# Shaping a minibinder against a Xanthomonadaceae HTH protein

The target, an HTH cro/C1-type domain-containing protein from Xanthomonadaceae: MHWYERVAASLRDRSVSNAEVGRRMTPQVTGQAITLKLQGKRPVTVDELKVFAACAGLTVAEALGDDVIVELQDEKDLVELYRLLSDEQKRAFMEMLKATTGGPR

The starting binder, 83 residues long: SDEEGEEYILRVLSKLSRKARRTLIRALIIFIKYLKEAKASKNPEEKEAKREELREILEELNEQQPDAPIDIEIFIYYFDKYA

Predicted starting complex, target first:
């Protein structure tokens, strides 16, 4: 299922019109332009995707319906947690990672 | 350096299949959280509880992805060593 199909379904469920979505864009776009984007007939920027998701009551990850976005956020979360570790804990983490993956020294 | 460690982490993850990467990232996130909490605790009973919670969650992850299981005993060994 494509992201624009999920967004369109959620907008319908929430009774949010394409014209309303268009008014929330920057710069504003017509409801017809929104219709074409939700049919997959026109490209969508990241900023526009954020607006679509917000209007649909979804996170960007939910709109994409997508293991890929969840995986990228999980990687970011992992790196951020690693940065907060003490030097000893960083060494412990790296020893464990190498042991479990059989990675190179 | 922190940048070298982060680069290594991301490089190792990029070499794994999608399922293995997903399982391992989740296991590593949980490991860090439980290690940090156990290290901060002064109560041996709390440390043991965190150890057993970690094991249970890792077992659940393996059940969800039986094609790409992690070696839980490696995680527990390093938890015991450093918590």
């Amino acid at each position: 299922m494509h992201w624009y199909e999920r967004v369109a379904a959620s907008l319908r469920d929430r009774s949010v019109s394409n014209a309303e979505v268009g008014r929330r864009m920057t710069p504003q776009v017509t409801g017809q332009a929104i219709t074409l984007k939700l049919q997959g007939k026109r490209p969508v920027t990241v900023d526009e995707l954020k607006v679509f998701a917000a209007c649909a009551g979804l996170t960007v990850a939910e709109a994409l319906g997508d293991d890929v976005i969840v995986e990228l956020q999980d990687e970011k979360d992992l790196v951020e947690l690693y940065r907060l570790l003490s030097d000893e804990q960083k060494r412990a983490f790296m020893e464990m990672l190498k042991a479990t993956t059989g990675g190179p020294r | 350096s922190d940048e070298e460690g982060e680069e290594y982490i991301l490089r190792v993850l990029s070499k794994l299949s999608r399922k293995a990467r997903r399982t391992l990232i989740r296991a590593l996130i949980i490991f860090i959280k439980y290690l940090k909490e156990a290290k901060a605790s002064k109560n041996p009973e709390e440390k043991e509880a965190k150890r057993e919670e970690l094991r249970e969650i890792l077992e659940e992850l393996n059940e969800q992805q039986p094609d790409a299981p992690i070696d839980i005993e490696i995680f527990i060994y390093y938890f015991d060593k450093y918590a």

The binder's first, second and fourth helices gripped the target's C-terminal helical region. There the target offered a hydrophobic surface, including Leu78, Leu81, Phe93, Met96 and Leu97, bordered by charged residues such as Glu71, Arg83, Lys90 and Glu95. All structures and binding changes here were computed from predicted interfaces, not measured. Each round altered the baseline, the best design up to then.

## 1. G5L/R18E/F75W

Binder Gly5 grazed target Tyr82 and Met94, Arg18 formed salt bridges with target Asp67 and Glu71, and Phe75 rested on target Met96 and Thr100. Predicted affinity decreased, and the baseline stayed. No reliable pose emerged. Charge repulsion at 18 or crowding by the larger side chains could have been responsible.

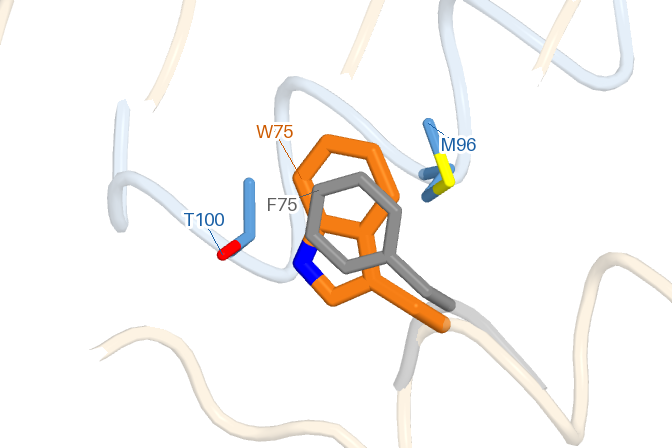
F75W overlaid on the earlier pose near Met96 and Thr100, with the old side chain gray, the new one orange and target residues blue. The close-ups each come from a single predicted structure, whose polar contacts are dashed; a bond that most other predictions lack is treated as absent in the text.

## 2. I9L/L28V/L35N

Binder Ile9 lay against target Tyr82, Phe93, Met94 and Leu97, Leu28 against target Leu78 and Phe93, and Leu35 just reached target Gln89. The variant was far inferior by the score and was dropped. It could not be placed confidently. Reshaping two central hydrophobic residues while making a third polar may have undermined the packing.

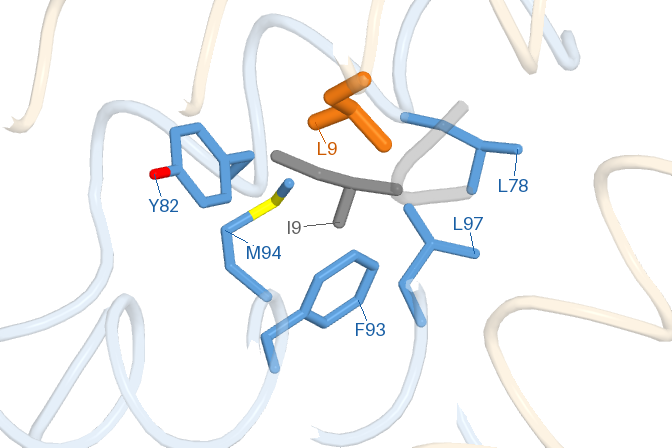
I9L among target Leu78, Tyr82, Phe93, Met94 and Leu97.

## 3. I74M/F75L/Y82W

On the binder's fourth helix, Ile74 touched target Ala99 and Thr100, and Phe75 touched target Met96 and Thr100. Binder Tyr82 met target Glu88 and Ala92 and hydrogen-bonded to Glu95. The changes were predicted to diminish binding and were discarded. With the pose uncertain, losing the tyrosine hydroxyl was only one possible cause.

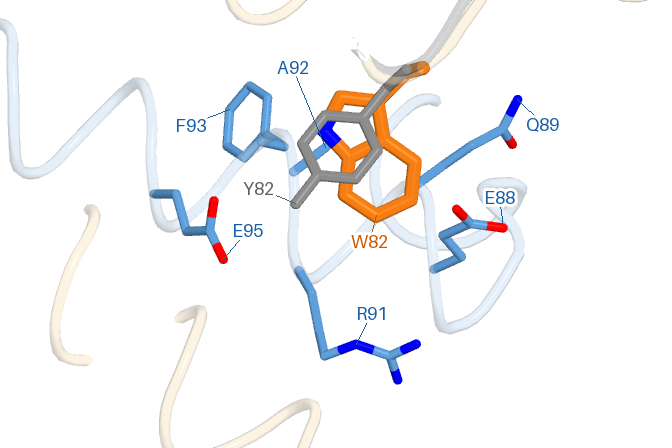
Y82W overlaid on the earlier pose near target Glu88, Ala92 and Glu95.

## 4. L24A

Binder Leu24, on the second helix, made only glancing contact with target Leu97, Thr100 and Thr101. Alanine lowered predicted affinity and was not kept. No dependable pose was found, and such light contacts hardly explain the loss. Perhaps leucine supported the binder's own fold.

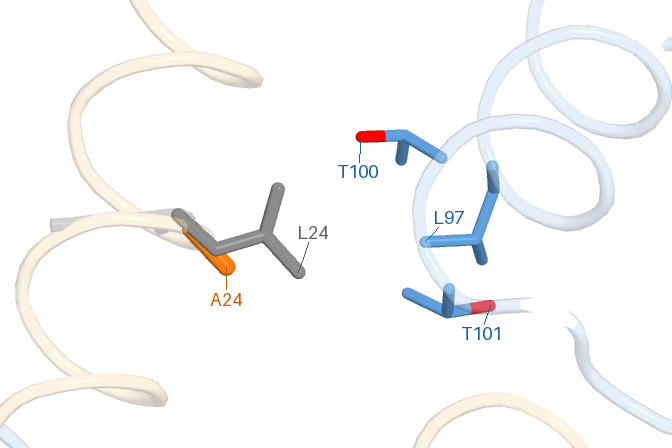
L24A overlaid on the earlier pose beside target Leu97, Thr100 and Thr101.

## 5. L35F

Farther along that helix, binder Leu35 only brushed target Gln89. Phenylalanine was predicted to boost binding and entered the baseline. Its ring packed against Gln89, probably filling space that leucine left open in this pose. Binder Leu28 also gained contact with target Leu97, and Tyr78 with target Ala99, while Leu10 lost its packing on target Val79.

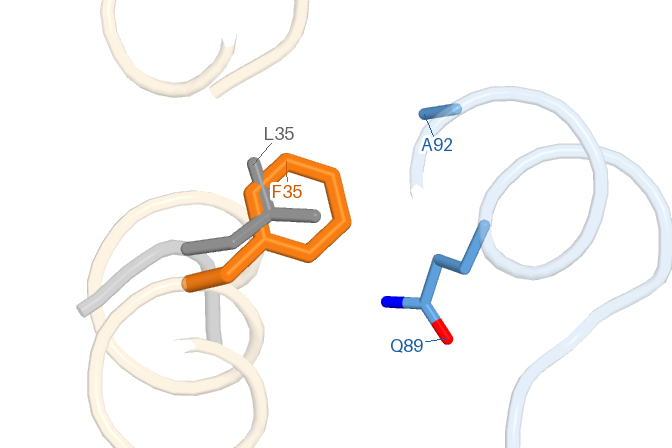
L35F beside target Gln89 and Ala92.

## 6. E6I/K36L

Binder Glu6 lay against target Val79, Tyr82 and Arg83, forming a salt bridge with the arginine, while Lys36 touched target Leu85. Predicted affinity increased, and both changes were carried forward. The new residues kept the same neighbors, without the salt bridge. Leucine plausibly suited Leu85 better than lysine had, though the gain belonged to the pair.

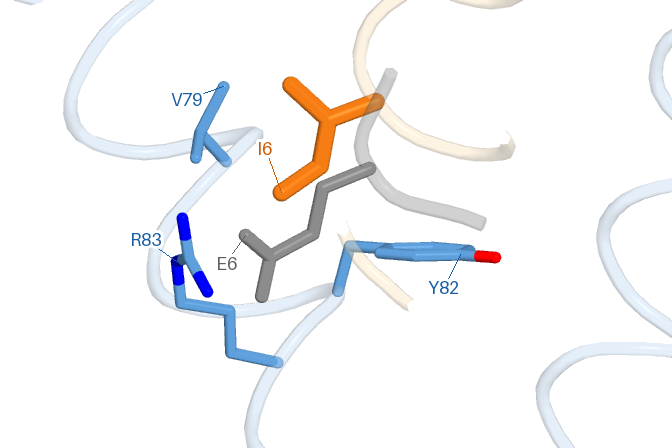
E6I against target Val79, Tyr82 and Arg83.

## 7. D2W/I9W/Y78F

Binder Asp2 paired with target Lys90, Ile9 occupied the patch around target Phe93, and Tyr78 lay on target Glu95 and Met96. Predicted affinity decreased sharply, so the baseline stood. The pose shifted, and Trp2 traded the salt bridge for packing on target Tyr82 and Lys90. Phe78 kept its neighbors. Trp9 touched target Met94, Leu97 and Lys98 but no longer Tyr82 or Phe93, suggesting that it was too bulky for isoleucine's place.

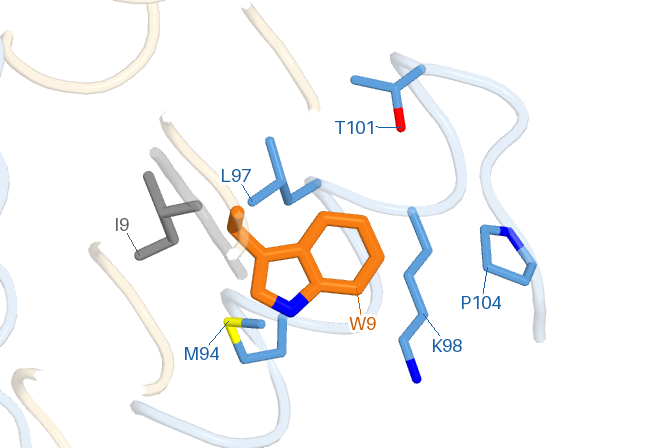
I9W near target Met94, Leu97 and Lys98, with the old binder overlaid on the new pose.

## 8. R21I

Binder Arg21, early in the second helix, formed a salt bridge with target Glu71. Isoleucine was inferior by the score and was set aside. It found no lasting partner, and binder Arg18 lost its own bridge to Glu71. In this pose, the acidic edge apparently favored a long, positive side chain.

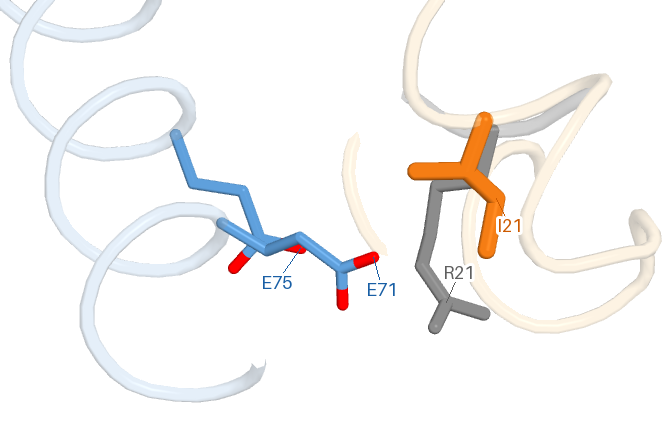
R21I near target Glu71 and Glu75.

## 9. E37R

Binder Glu37, late in the second helix, had no persistent target contact. Reversing its charge left predicted affinity essentially unchanged, and the baseline was retained. Arginine likewise made no steady contact, which probably explained the indifference.

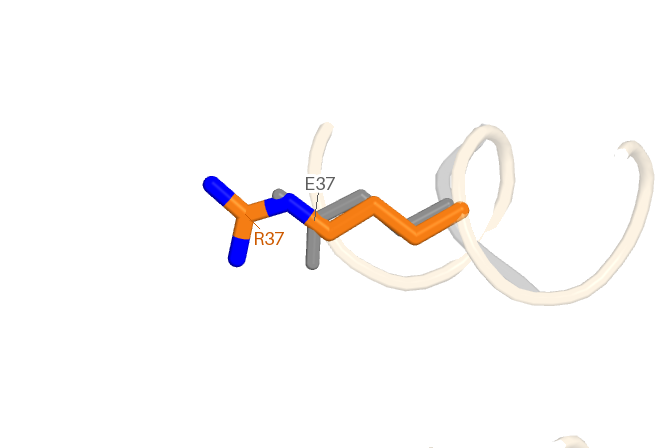
E37R, with no target residue close enough to be drawn.

## 10. K33Q

Binder Lys33 rested on target Leu81. Glutamine was about level by the score and was not adopted. It also packed on Leu81, so this contact seemed to need no positive charge.

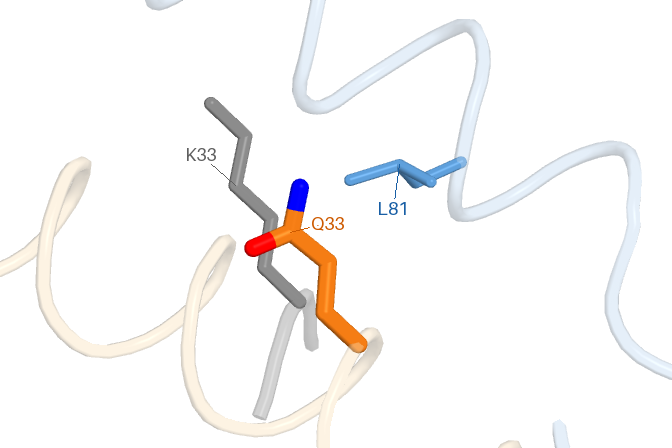
K33Q beside target Leu81.

## 11. L10Y

On the first helix, binder Leu10 skimmed target Glu75 and Val79. Predicted binding hardly moved with tyrosine, and leucine stayed. The ring packed on both residues, but binder Ile9 lost contact with target Leu97, possibly offsetting the gain.

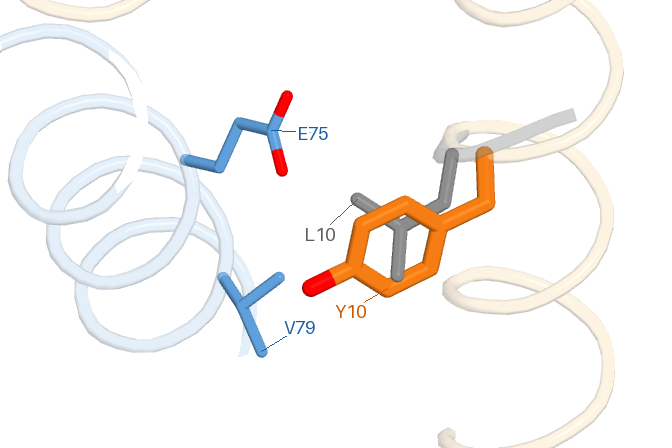
L10Y against target Glu75 and Val79.

## 12. L36E

Binder Leu36 packed against target Leu85. Glutamate was predicted to diminish binding and was rejected. It hydrogen-bonded to target Gln89 instead, and binder Lys33 lost contact with target Leu81. The polar bond apparently could not replace hydrophobic packing, consistent with round 6.

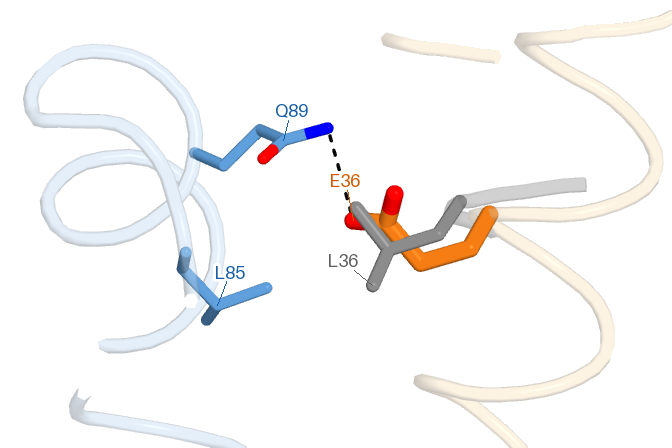
L36E near target Leu85 and Gln89.

## 13. I6E/K33Q/E37R

Binder Ile6 touched target Val79, Tyr82 and Arg83, Lys33 touched target Leu81, and Glu37 had no steady partner. Predicted affinity increased greatly, and all three changes joined the baseline.

The pose shifted. Glu6 recovered its salt bridge with target Arg83. Gln33 now packed on target Leu64, Val68 and Ile69 and hydrogen-bonded to the Ile69 backbone. Arg37 lay along the target loop from Gly65 to Val68, bonding to the backbone of Gly65, Asp66 and Asp67. Binder Arg18 gave up its bridge to target Glu71.

Glutamine's amide and arginine's guanidinium are well suited to exposed backbone groups, so engaging this loop probably helped. Yet neither change had helped alone, and I6E was never tried separately. The credit went to the combination.

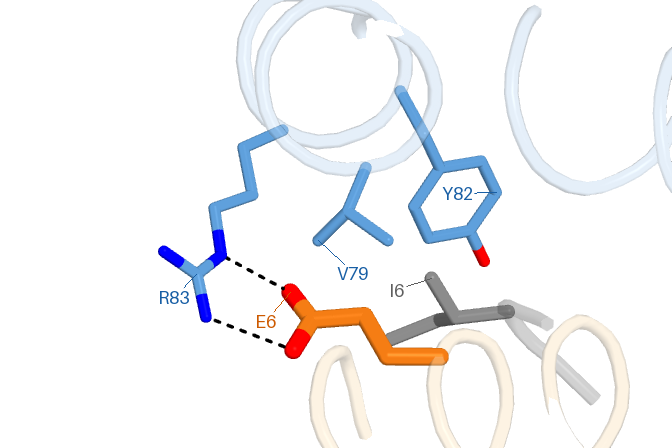
I6E against target Val79, Tyr82 and Arg83.

## 14. L24M/I29V/F35L

Binder Leu24 grazed target Leu97, Thr100 and Thr101, and Ile29 touched target Leu72, Gln73, Leu78 and Leu81. Binder Phe35 now lay on target Leu85, Ala92 and Phe93, its backbone bonded to Gln89. The variant was comparable by the score, leaving the baseline in place. Met24 packed on both threonines, Val29 lost Gln73, and Leu35 lost Ala92. All three remained hydrophobic, and small gains and losses may have canceled.

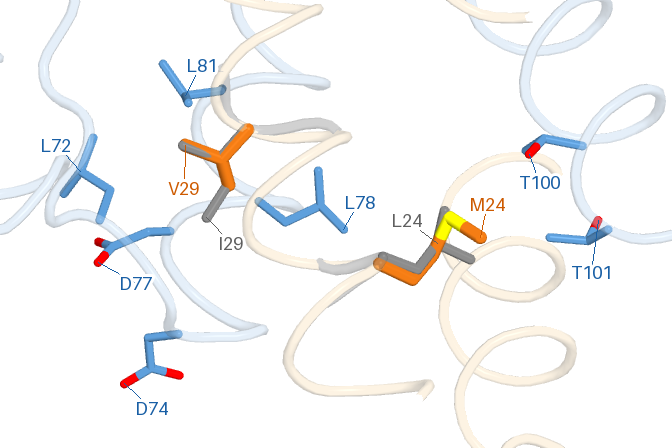
I29V and L24M near target Leu72, Leu78, Leu81, Thr100 and Thr101.

## 15. F35E

Binder Phe35 covered target Leu85, Ala92 and Phe93. With glutamate, predicted affinity decreased steeply, and the change was abandoned. Glu35 only grazed target Gln89. Binder Leu36 also lost target Leu84, and Arg37 lost its bond to the target Asp67 backbone. A carboxylate probably could not settle on this nonpolar patch, loosening its neighbors too.

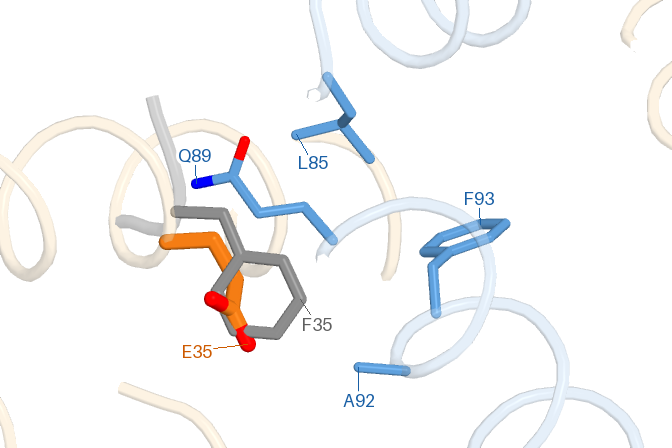
F35E near target Leu85, Gln89, Ala92 and Phe93.

## 16. Y34F

Binder Tyr34 leaned on Val68 in the target loop. Removing its hydroxyl had little effect on predicted affinity, and tyrosine remained. Phenylalanine made the same contact, implying that the ring sufficed.

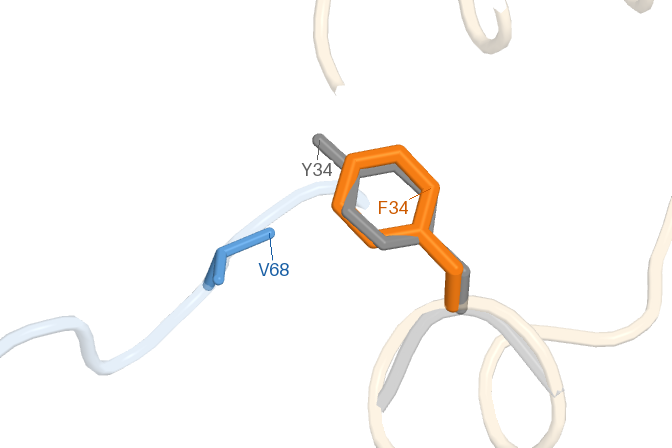
Y34F beside target Val68.

## 17. Y78F

Binder Tyr78 packed on target Glu95, Met96 and Ala99. Phenylalanine was roughly equivalent by the score, so the baseline held. All three contacts survived, and the hydroxyl again appeared dispensable. This hinted that round 7's loss arose from the tryptophans, although the baseline had since changed.

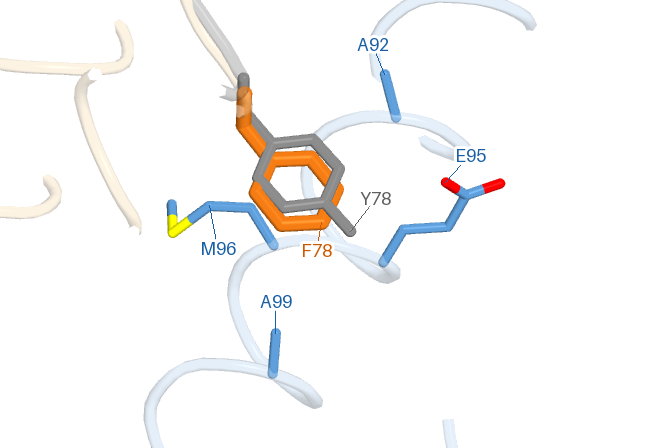
Y78F near target Glu95, Met96 and Ala99.

## 18. D2K/I25L/I29D

Binder Asp2 bridged to target Lys90 while lying near the like-charged Asp87. Binder Ile25 touched target Gln73 and Glu75, and Ile29 sat among target Leu72, Gln73, Leu78 and Leu81. The trio was predicted to diminish binding severely and was not kept. Lys2 had no steady partner, Leu25 met target Asp74, Glu75 and Leu78, and Asp29 remained among the three leucines. Burying that charge was a likely cost, as was the lost salt bridge, but the effects could not be separated.

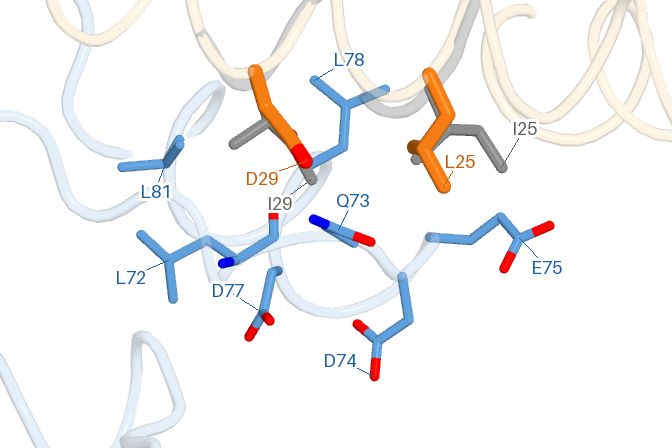
I29D and I25L near target Leu72, Gln73, Glu75, Leu78 and Leu81.

## What this target wants

The best design came from round 13. It carried K33Q/L35F/K36L/E37R relative to the start, had a confidently modelled interface, and was far superior by the score.

Its sequence: SDEEGEEYILRVLSKLSRKARRTLIRALIIFIQYFLRAKASKNPEEKEAKREELREILEELNEQQPDAPIDIEIFIYYFDKYA

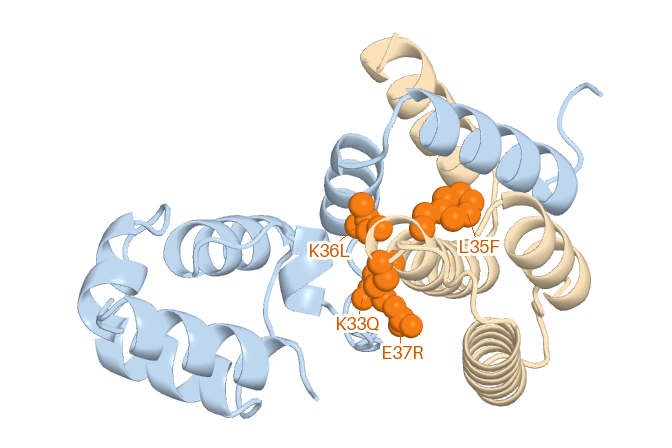
The whole final complex, with the target pale blue, the binder pale orange and side chains that differ from the start as orange spheres.

The predictions favored a hydrophobic center. Binder Ile9, Leu28, Ile29 and Ile32 covered the target surface around Leu78, Leu81, Phe93 and Leu97. Beside them, binder position 35 favored a large nonpolar residue such as phenylalanine, and 36 favored leucine against target Leu85. Rings at binder positions 34 and 78 needed no hydroxyl.

At the rim, the favored design paired binder Asp2, Glu6 and Lys81 with target Lys90, Arg83 and Glu95, respectively. Binder Gln33 and Arg37 bonded to the backbone of the target's Gly65–Ile69 loop, an arrangement that appeared only when they were combined with Glu6.

The predictions argued against glutamate at binder position 35 or 36, alanine at 24 and, in the earlier pose, isoleucine at 21. Less certainly, because other changes came with them, they also disfavored tryptophan at 9, aspartate at 29 and losing the acid at 2.